The target is an EfeO-type cupredoxin-like domain-containing protein from Gammaproteobacteria, possibly a single domain of it.

Target sequence: MSPCVYTPSVIEVQAGSPLTLKFNRKDASPCTETVLIPALEISASLKLNDITSVPVPALAVGKYEFHCQMQMYRGVINVV

Starting antibody Fv, numbered sequentially along each chain: VH: QVQLLESGGGLVQPGGSLRLSCAASGFTFDDYAMSWVRQAPGKGLEWVSGISPYGGSTYYADSVKGRFTISRDNSKNTLYLQMNSLRAEDTAVYYCARAYDPYTTVGGFGYWGQGTLVTVSS VL: QSVLTQPPSASGTPGQRVTISCSGSSSNGRLYFPSWYQQLPGTAPKLLIYKSKQRPSGVPDRFSGSKSGTSASLAISGLQSEDEADYYCSALDLKNGRIVFGGGTKLTVL

Here is the predicted structure of the unmutated complex.
Amino acid sequence: MSPCVYTPSVIEVQAGSPLTLKFNRKDASPCTETVLIPALEISASLKLNDITSVPVPALAVGKYEFHCQMQMYRGVINVV
Amino acid sequence: QVQLLESGGGLVQPGGSLRLSCAASGFTFDDYAMSWVRQAPGKGLEWVSGISPYGGSTYYADSVKGRFTISRDNSKNTLYLQMNSLRAEDTAVYYCARAYDPYTTVGGFGYWGQGTLVTVSS
Amino acid sequence: QSVLTQPPSASGTPGQRVTISCSGSSSNGRLYFPSWYQQLPGTAPKLLIYKSKQRPSGVPDRFSGSKSGTSASLAISGLQSEDEADYYCSALDLKNGRIVFGGGTKLTVL
């Protein structure tokens, strides 16, 4: 089966600007309780039916994956 | 003061079962991921199992998967480890450990109990 | 199963700087969310460093951590006799979402 994805699964941002990702968790699947951005050593636990804000520092140009701890849900921050 | 107090260890024969408990106080229990970490006599640390703050995600080392079950009761501030099909190599001190930061499963174990000894021997 | 590699022992003299290495051996060699623990004999481990270089409250700044993509290091400057202990690294194995520990390093202060 194809892996599940976040909506949106690609987030485009300008380099050098900090951002806040907001995760609106509506899926009760256990994997959706966690989100990691491993390259940045960022992690968060997401409460069901709630919005969790994840601050992200200003980034250099590149692609930064975010996913749940078991990697069943994936997304990418595309910094241009 | 964060306090973690393990109980339920003891002597058990191979193939037996034990249930460990960890009573937590001094912090908001459901804000924090919890883990069990064990140490066989004279050996190093081995991560056994972890559970997310809201209890939805559980994780197990290969050595215990299918035999051990981690759970938490956030209304009782208690972490559990149900250990089935015990083997001699499960003999260890079992520590209850809390994440240092809230709302993360990966940020390091900041607080530890005193441990409870499990001995699996004929 | 993946294991983090540490030297089994390290030594130094009081006032010196010592480093302890930690490297991955299974998942492309990269380390994610490394942390470091001190264990004195007969006691539970104590967190020294988390998320590569963060120091929890109450840990002296002579303990420091660093990471390059495939390894992490704990540095202890101004070595003291009380630093004689076992030291463990841990990290996330990203492949399976599990925490792993290194085998430990016994630090002797001469």
């Amino acid at each position: 089966m194809s892996p599940c994805v976040y909506t949106p699964s690609v987030i485009e941002v300008q380099a050098g600007s900090p951002l806040t990702l907001k995760f609106n968790r509506k899926d009760a699947s256990p994997c959706t309780e966690t989100v990691l951005i491993p390259a940045l050593e960022i992690s968060a636990s997401l409460k069901l039916n709630d919005i969790t804000s994840v601050p992200v520092p200003a980034l250099a140009v590149g692609k930064y994956e975010f996913h749940c701890q078991m990697q069943m849900y994936r997304g990418v921050i595309n910094v241009v | 003061q964060v306090q973690l107090l393990e109980s339920g260890g003891g002597l058990v024969q191979p193939g037996g079962s034990l249930r460990l408990s960890c009573a937590a106080s001094g912090f908001t229990f459901d804000d924090y991921a919890m883990s069990w970490v064990r140490q066989a006599p004279g050996k190093g640390l081995e991560w056994v199992s972890g559970i997310s703050p809201y209890g939805g995600s559980t994780y197990y080392a290969d050595s215990v998967k299918g035999r051990f079950t981690i759970s938490r009761d956030n209304s009782k501030n208690t972490l559990y480890l149900q250990m089935n099909s015990l083997r001699a190599e499960d003999t260890a001190v079992y520590y209850c450990a809390r994440a240092y930061d809230p709302y993360t499963t990966v940020g390091g174990f900041g607080y530890w109990g005193q441990g409870t000894l499990v001995t699996v021997s004929s | 199963q993946s294991v983090l590699t540490q030297p089994p022992s390290a030594s130094g003299t009081p006032g010196q700087r010592v480093t302890i290495s930690c490297s991955g051996s299974s998942s492309n060699g990269r380390l994610y969310f490394p942390s470091w623990y001190q264990q004195l004999p007969g006691t539970a481990p104590k967190l020294l460093i988390y998320k590569s270089k963060q120091r929890p409250s109450g840990v002296p700044d002579r303990f420091s951590g660093s990471k390059s993509g495939t390894s992490a290091s704990l540095a202890i400057s101004g070595l003291q006799s009380e630093d004689e202990a076992d030291y463990y690294c841990s990290a996330l194995d990203l492949k399976n979402g599990r925490i792993v520990f290194g085998g430990g390093t016994k630090l002797t202060v001469l």

All structures and binding effects described here come from computational prediction, not from laboratory measurement.

Round 1 makes the mutant heavy-chain Ser52→Gly, and predicted target binding is enhanced. Ser52, in CDR-H2, lies against the target's helical Glu33 and hydrogen-bonds to it, whereas glycine makes no lasting contact. Heavy-chain Ser57 takes over both roles, giving up its bond to the backbone of target Pro30, and heavy-chain Tyr54 loses its backbone bond to Glu33. Removing the side chain may let the loop settle differently around the glutamate. This variant becomes the running best.

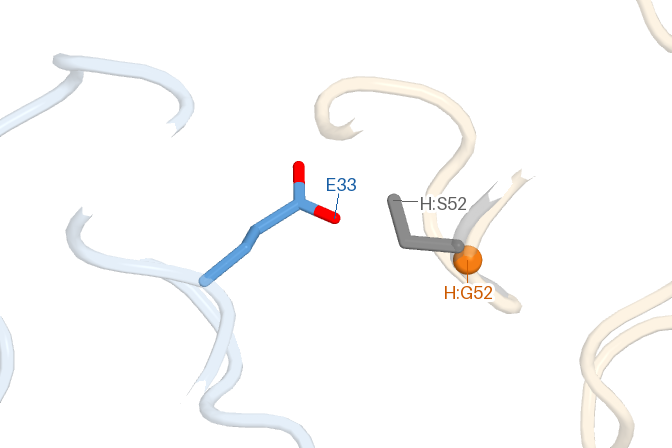
Heavy-chain Ser52→Gly beside target Glu33, with the old side chain in gray, the new one in orange and target residues in blue. Here and below, any dashes link polar atoms that lie close in one sampled model; the description keeps to bonds found in a majority of the models.

In round 2, the heavy-chain Ser57→Thr variant is predicted to perform worse against the target than the running best. Threonine keeps the hydrogen bonds that this CDR-H2 serine makes to target Glu33, and it also touches Pro30 and bonds to its backbone. Elsewhere, heavy-chain Tyr54 regains its bond to Glu33, while light-chain Phe33 loses touch with target Leu36. The contacts do not readily explain the decline, though branching so near the backbone may fit poorly here. Ser57 stays.

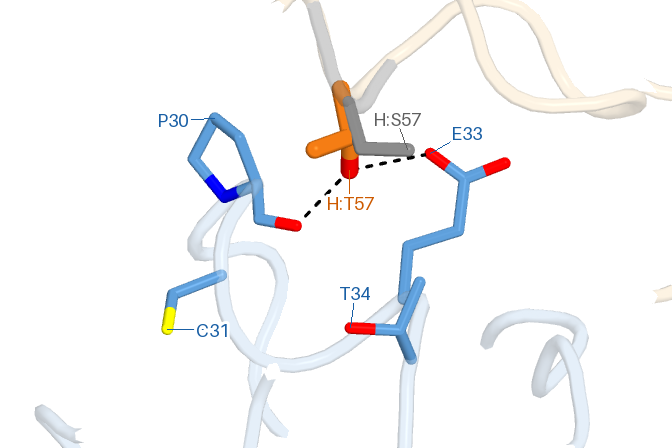
Heavy-chain Ser57→Thr with target Pro30, Cys31, Glu33 and Thr34.

Round 3 tries light-chain Ser52→Phe, a variant modelled to bind the target less tightly than the running best. This CDR-L2 serine hydrogen-bonds to Glu41, on a target strand. Phenylalanine rests against the glutamate but has no hydroxyl to offer it. Trading a polar partner for a nonpolar ring beside a carboxylate probably accounts for the loss, and the serine is kept.

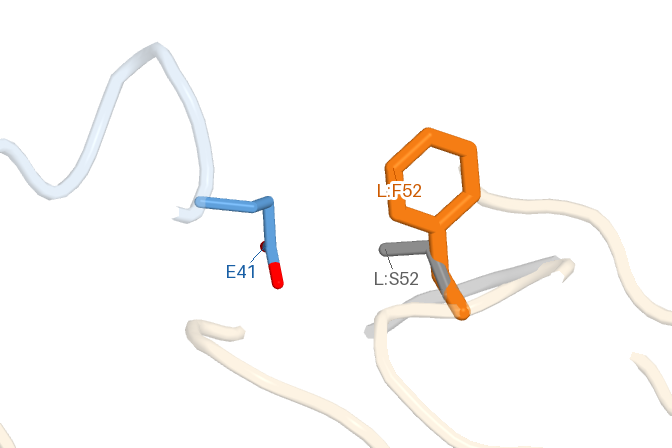
Light-chain Ser52→Phe next to target Glu41.

Following heavy-chain Thr104→Ser in round 4, the target is expected to be bound about as well as by the running best. Both residues hydrogen-bond from CDR-H3 to Ser43 on a target strand, which suggests that the hydroxyl does the work and threonine's methyl adds little. Light-chain Phe33 loses its contact with target Leu36 at no evident cost. The replacement is not carried forward.

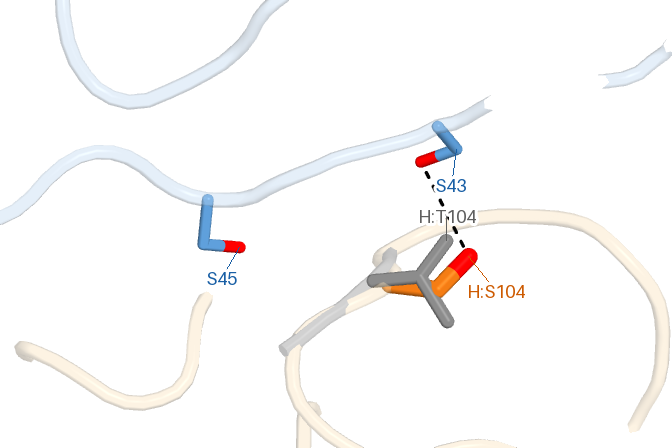
Heavy-chain Thr104→Ser with target Ser43 and Ser45.

Round 5, heavy-chain Tyr59→Ile, has essentially no effect on predicted binding. Like the tyrosine, isoleucine in this CDR-H2 position lies against the target's loop residues Gln69 and Met70, so an aromatic ring seems unnecessary. Nearby, heavy-chain Ser57 exchanges its side-chain contacts with target Glu33 for hydrogen bonds to Thr34 and the Pro30 backbone. Heavy-chain Tyr54 regains its bond to Glu33, and light-chain Phe33 leaves target Leu36. These shifts bring no net gain, and Tyr59 remains.

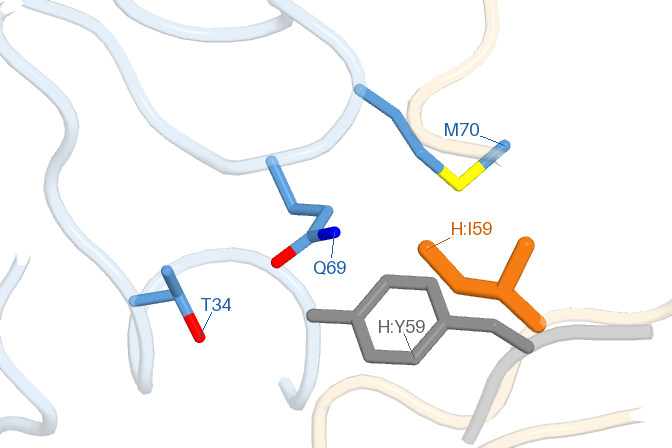
Heavy-chain Tyr59→Ile with target Thr34, Gln69 and Met70.

In round 6, the computed affinity conferred by heavy-chain Thr105→Val trails that of the running best. Thr105, in CDR-H3, hydrogen-bonds to target Gln69. Valine has nearly the same shape, with a methyl in place of the hydroxyl, and it loses that bond and leans on target Thr34 instead. Because size hardly changes, the missing hydrogen bond is the likely cause. Threonine is retained.

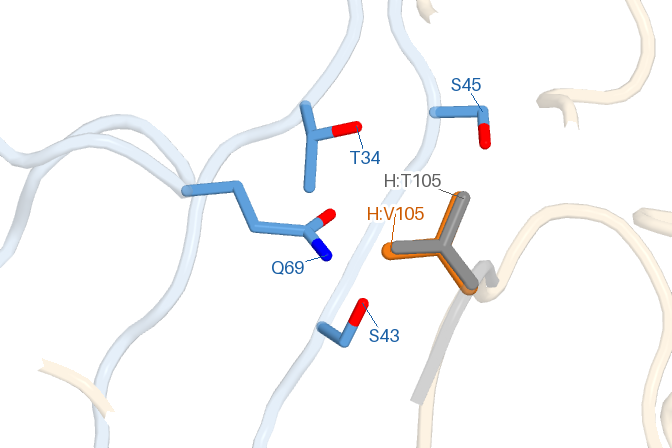
Heavy-chain Thr105→Val among target Thr34, Ser43, Ser45 and Gln69.

Round 7 makes the mutant heavy-chain Tyr59→Phe, and predicted target binding is preserved. The ring still rests on target Gln69 and Met70 without its hydroxyl. Together with the isoleucine result, this suggests that the position supplies nonpolar bulk and is not particular about its shape. The running best is unchanged.

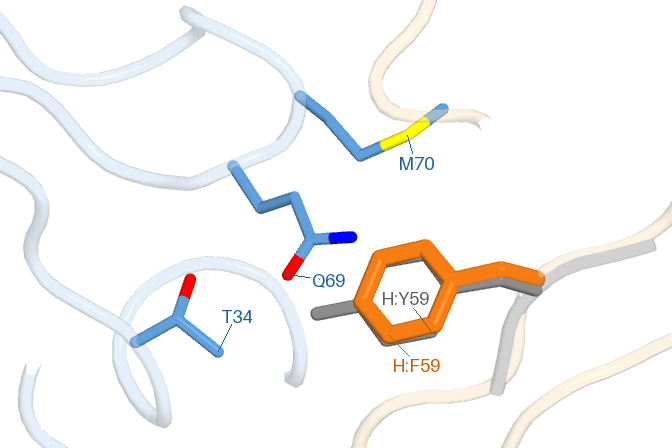
Heavy-chain Tyr59→Phe with target Thr34, Gln69 and Met70.

In round 8, the light-chain Leu94→Pro variant performs worse in the prediction than the running best. From CDR-L3, leucine covers the target's Pro38 and His67 and makes a backbone hydrogen bond to Gln71. Proline, which is shorter and lacks an amide hydrogen, keeps only a packing contact with Gln71. Light-chain Phe33 also loses its backbone bond to target Glu41, although heavy-chain Tyr54 regains its bond to Glu33. Lost nonpolar cover and lost hydrogen bonding may both contribute. Leu94 stays.

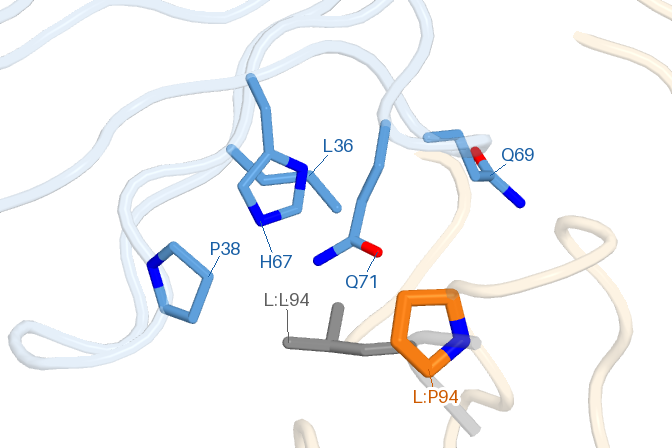
Light-chain Leu94→Pro with target Leu36, Pro38, His67, Gln69 and Gln71.

Round 9 tries heavy-chain Gly56→Asp, a variant modelled to bind the target more tightly than the running best. The CDR-H2 glycine offers only a backbone hydrogen bond to target Glu33. Aspartate keeps it, lies against Glu33 and forms a salt bridge with Arg25 on a target strand. The backbones of heavy-chain Tyr54 and Gly55 now bond to Glu33 as well. The salt bridge and the added backbone bonds apparently outweigh the repulsion between the neighboring carboxylates. Asp56 joins Gly52 in the running best.

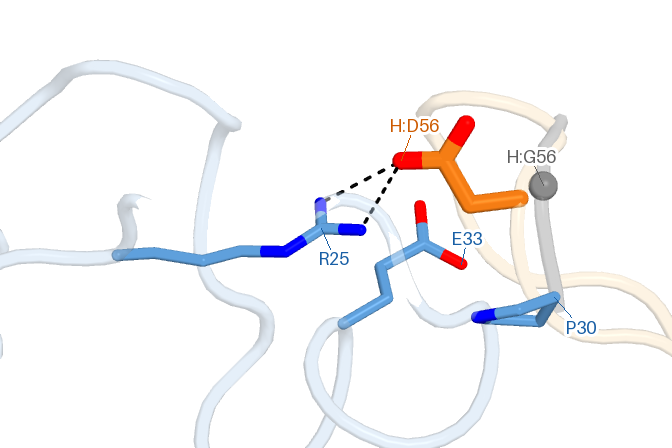
Heavy-chain Gly56→Asp with target Arg25, Pro30 and Glu33.

Following heavy-chain Thr104→Ser in round 10, now alongside Asp56, the target is expected to be bound about as well as by the running best. Serine again preserves the hydrogen bond to target Ser43, and this time no other contact changes. The agreement between the two backgrounds supports the idea that either small hydroxyl residue serves. Thr104 is kept.

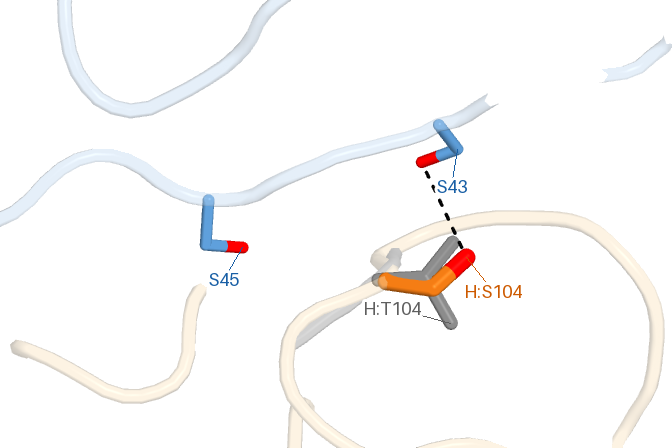
Heavy-chain Thr104→Ser near target Ser43 and Ser45.

Round 11, light-chain Ser52→Ala, is unfavorable for predicted binding. Alanine cannot make serine's hydrogen bond to target Glu41 and only grazes that residue. Since both a small and a large nonpolar side chain fall short here, the missing hydroxyl is a better explanation than crowding alone. The serine remains.

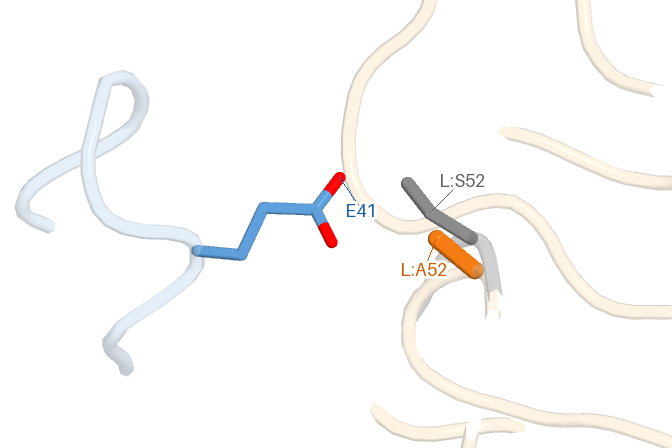
Light-chain Ser52→Ala next to target Glu41.

In round 12, the computed affinity conferred by heavy-chain Asp30→Glu roughly equals that of the running best. Neither residue makes a persistent contact with the target from this CDR-H1 position. Lengthening an acidic side chain outside the interface presumably changes little that the target encounters, and the replacement is set aside.

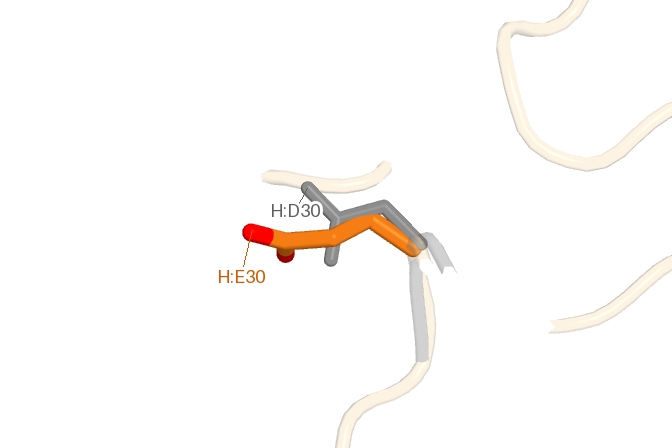
Heavy-chain Asp30→Glu, with no target residue near enough to be drawn.

Round 13 makes the mutant heavy-chain Ser57→Leu, and predicted target binding is enhanced. Leucine gives up serine's side-chain hydrogen bond to target Glu33 but keeps the backbone one, and it spans the target's Pro30, Glu33, Gln69 and Met70. In CDR-H3, heavy-chain Tyr103 and Val106 also gain contact with target Ser45 and Leu36, respectively. Threonine, tried before Asp56 was present, touched Pro30 but not Gln69 or Met70, so the benefit plausibly comes from a nonpolar side chain long enough to reach that loop. Leu57 enters the running best.

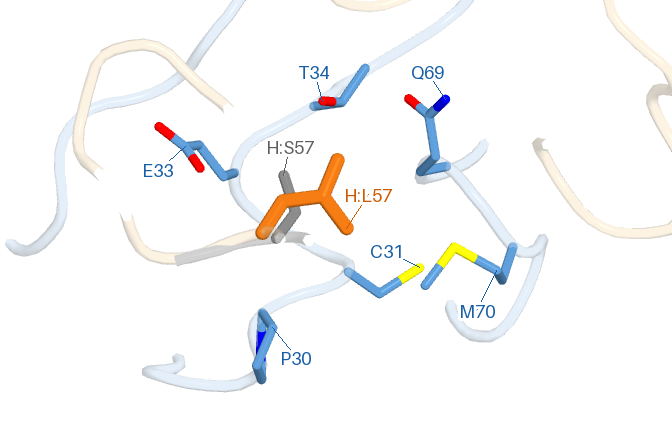
Heavy-chain Ser57→Leu among target Pro30, Cys31, Glu33, Thr34, Gln69 and Met70.

In round 14, the light-chain Gln54→Lys variant is predicted to perform on par with the running best. Neither side chain engages the target consistently from this CDR-L2 position. Nearby light-chain Lys51 comes to lie against target Glu41 and bonds to its backbone, but that brings no discernible advantage. Gln54 stays.

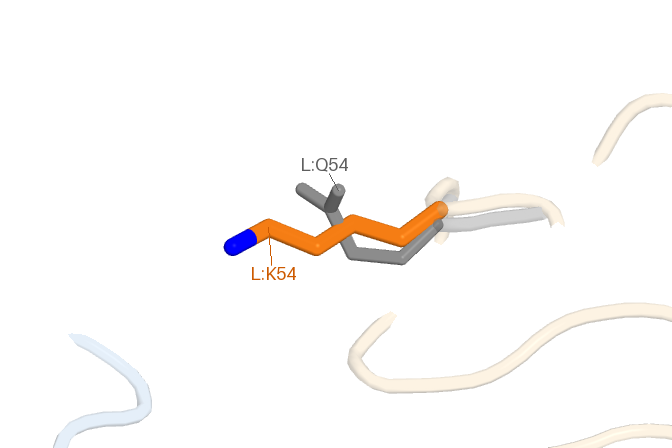
Light-chain Gln54→Lys, with no target residue close enough to appear.

Round 15 tries heavy-chain Tyr54→Leu, a variant modelled to bind the target far less tightly than the running best. The CDR-H2 tyrosine stretches across the target's Glu33, Ser45, Leu46 and Lys47. Leucine retains the backbone bond to Glu33 and still touches Glu33 and Lys47, but it no longer reaches Ser45 or Leu46. The broad, flat ring seems to cover this junction of strand and loop in a way that the smaller aliphatic group cannot. Tyrosine is retained.

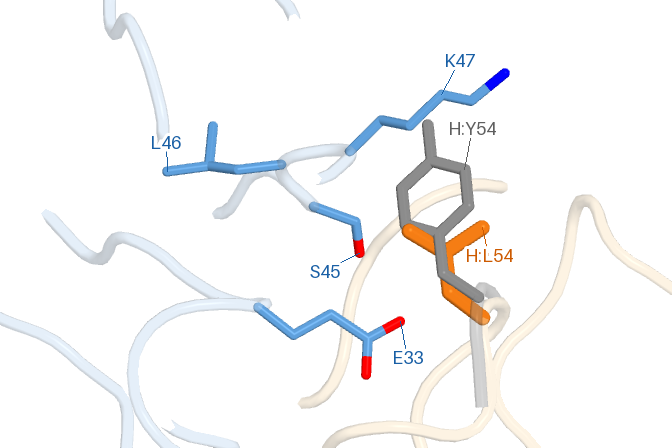
Heavy-chain Tyr54→Leu with target Glu33, Ser45, Leu46 and Lys47.

Following heavy-chain Tyr103→His in round 16, the target is expected to be bound about as well as by the running best. Either residue rests on target Ser45 and hydrogen-bonds to it through the CDR-H3 backbone, including a backbone-to-backbone bond. Because those bonds do not use the side chain, a smaller ring can probably stand in. The running best keeps Tyr103.

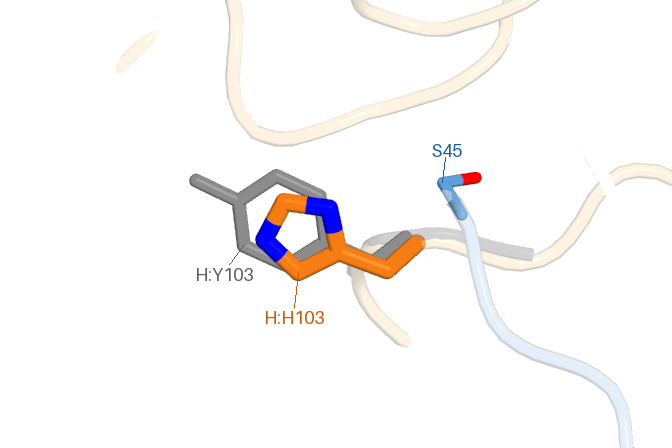
Heavy-chain Tyr103→His beside target Ser45.

Round 17, heavy-chain Asp56→Glu, has essentially no effect on predicted binding. Glutamate preserves the salt bridge to target Arg25 and the backbone bond to Glu33, and it still sits against the like-charged Glu33. Light-chain Phe33 loses contact with target Ser43 without a noticeable penalty. The negative charge appears to matter more than the exact length of the side chain. Asp56 remains.

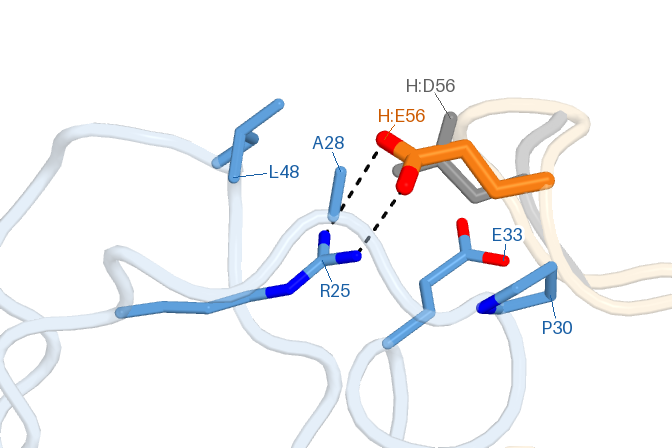
Heavy-chain Asp56→Glu with target Arg25, Ala28, Pro30, Glu33 and Leu48.

The best design overall is the one from round 13, carrying heavy-chain Ser52→Gly + Gly56→Asp + Ser57→Leu, all in CDR-H2. It is predicted to bind far better than the starting design, and its interface is modelled with confidence.

Final sequence: VH: QVQLLESGGGLVQPGGSLRLSCAASGFTFDDYAMSWVRQAPGKGLEWVSGIGPYGDLTYYADSVKGRFTISRDNSKNTLYLQMNSLRAEDTAVYYCARAYDPYTTVGGFGYWGQGTLVTVSS VL: QSVLTQPPSASGTPGQRVTISCSGSSSNGRLYFPSWYQQLPGTAPKLLIYKSKQRPSGVPDRFSGSKSGTSASLAISGLQSEDEADYYCSALDLKNGRIVFGGGTKLTVL

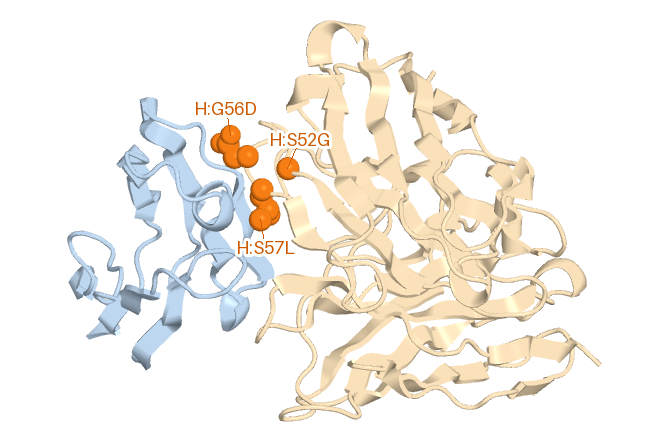
The whole final complex, with the target in pale blue, the binder in pale orange and the side chains that differ from the start as orange spheres.

Against this target, the predictions favor a CDR-H2 that holds target Glu33 through backbone hydrogen bonds while its side chains reach the surrounding surface. On the heavy chain, that means glycine rather than serine at 52, tyrosine at 54 to cover target Ser45 through Lys47, an acidic residue at 56 for target Arg25, and leucine at 57 to span target Pro30, Gln69 and Met70. They also favor hydroxyls at heavy-chain 105 for target Gln69 and at light-chain 52 for target Glu41, along with leucine at light-chain 94 over target Pro38 and His67. Light-chain Phe33, which lies on target Pro38 and Glu41 through Ser43, is a prominent part of the interface but is never varied.

The predictions leave room for isoleucine or phenylalanine at heavy-chain 59, histidine at 103 and serine at 104, and they show no gain from the replacements at the noncontacting heavy-chain 30 and light-chain 54. They disfavor nonpolar residues at heavy-chain 105 or light-chain 52, threonine at heavy-chain 57, proline at light-chain 94 and, most strongly, giving up the heavy-chain Tyr54 ring for leucine.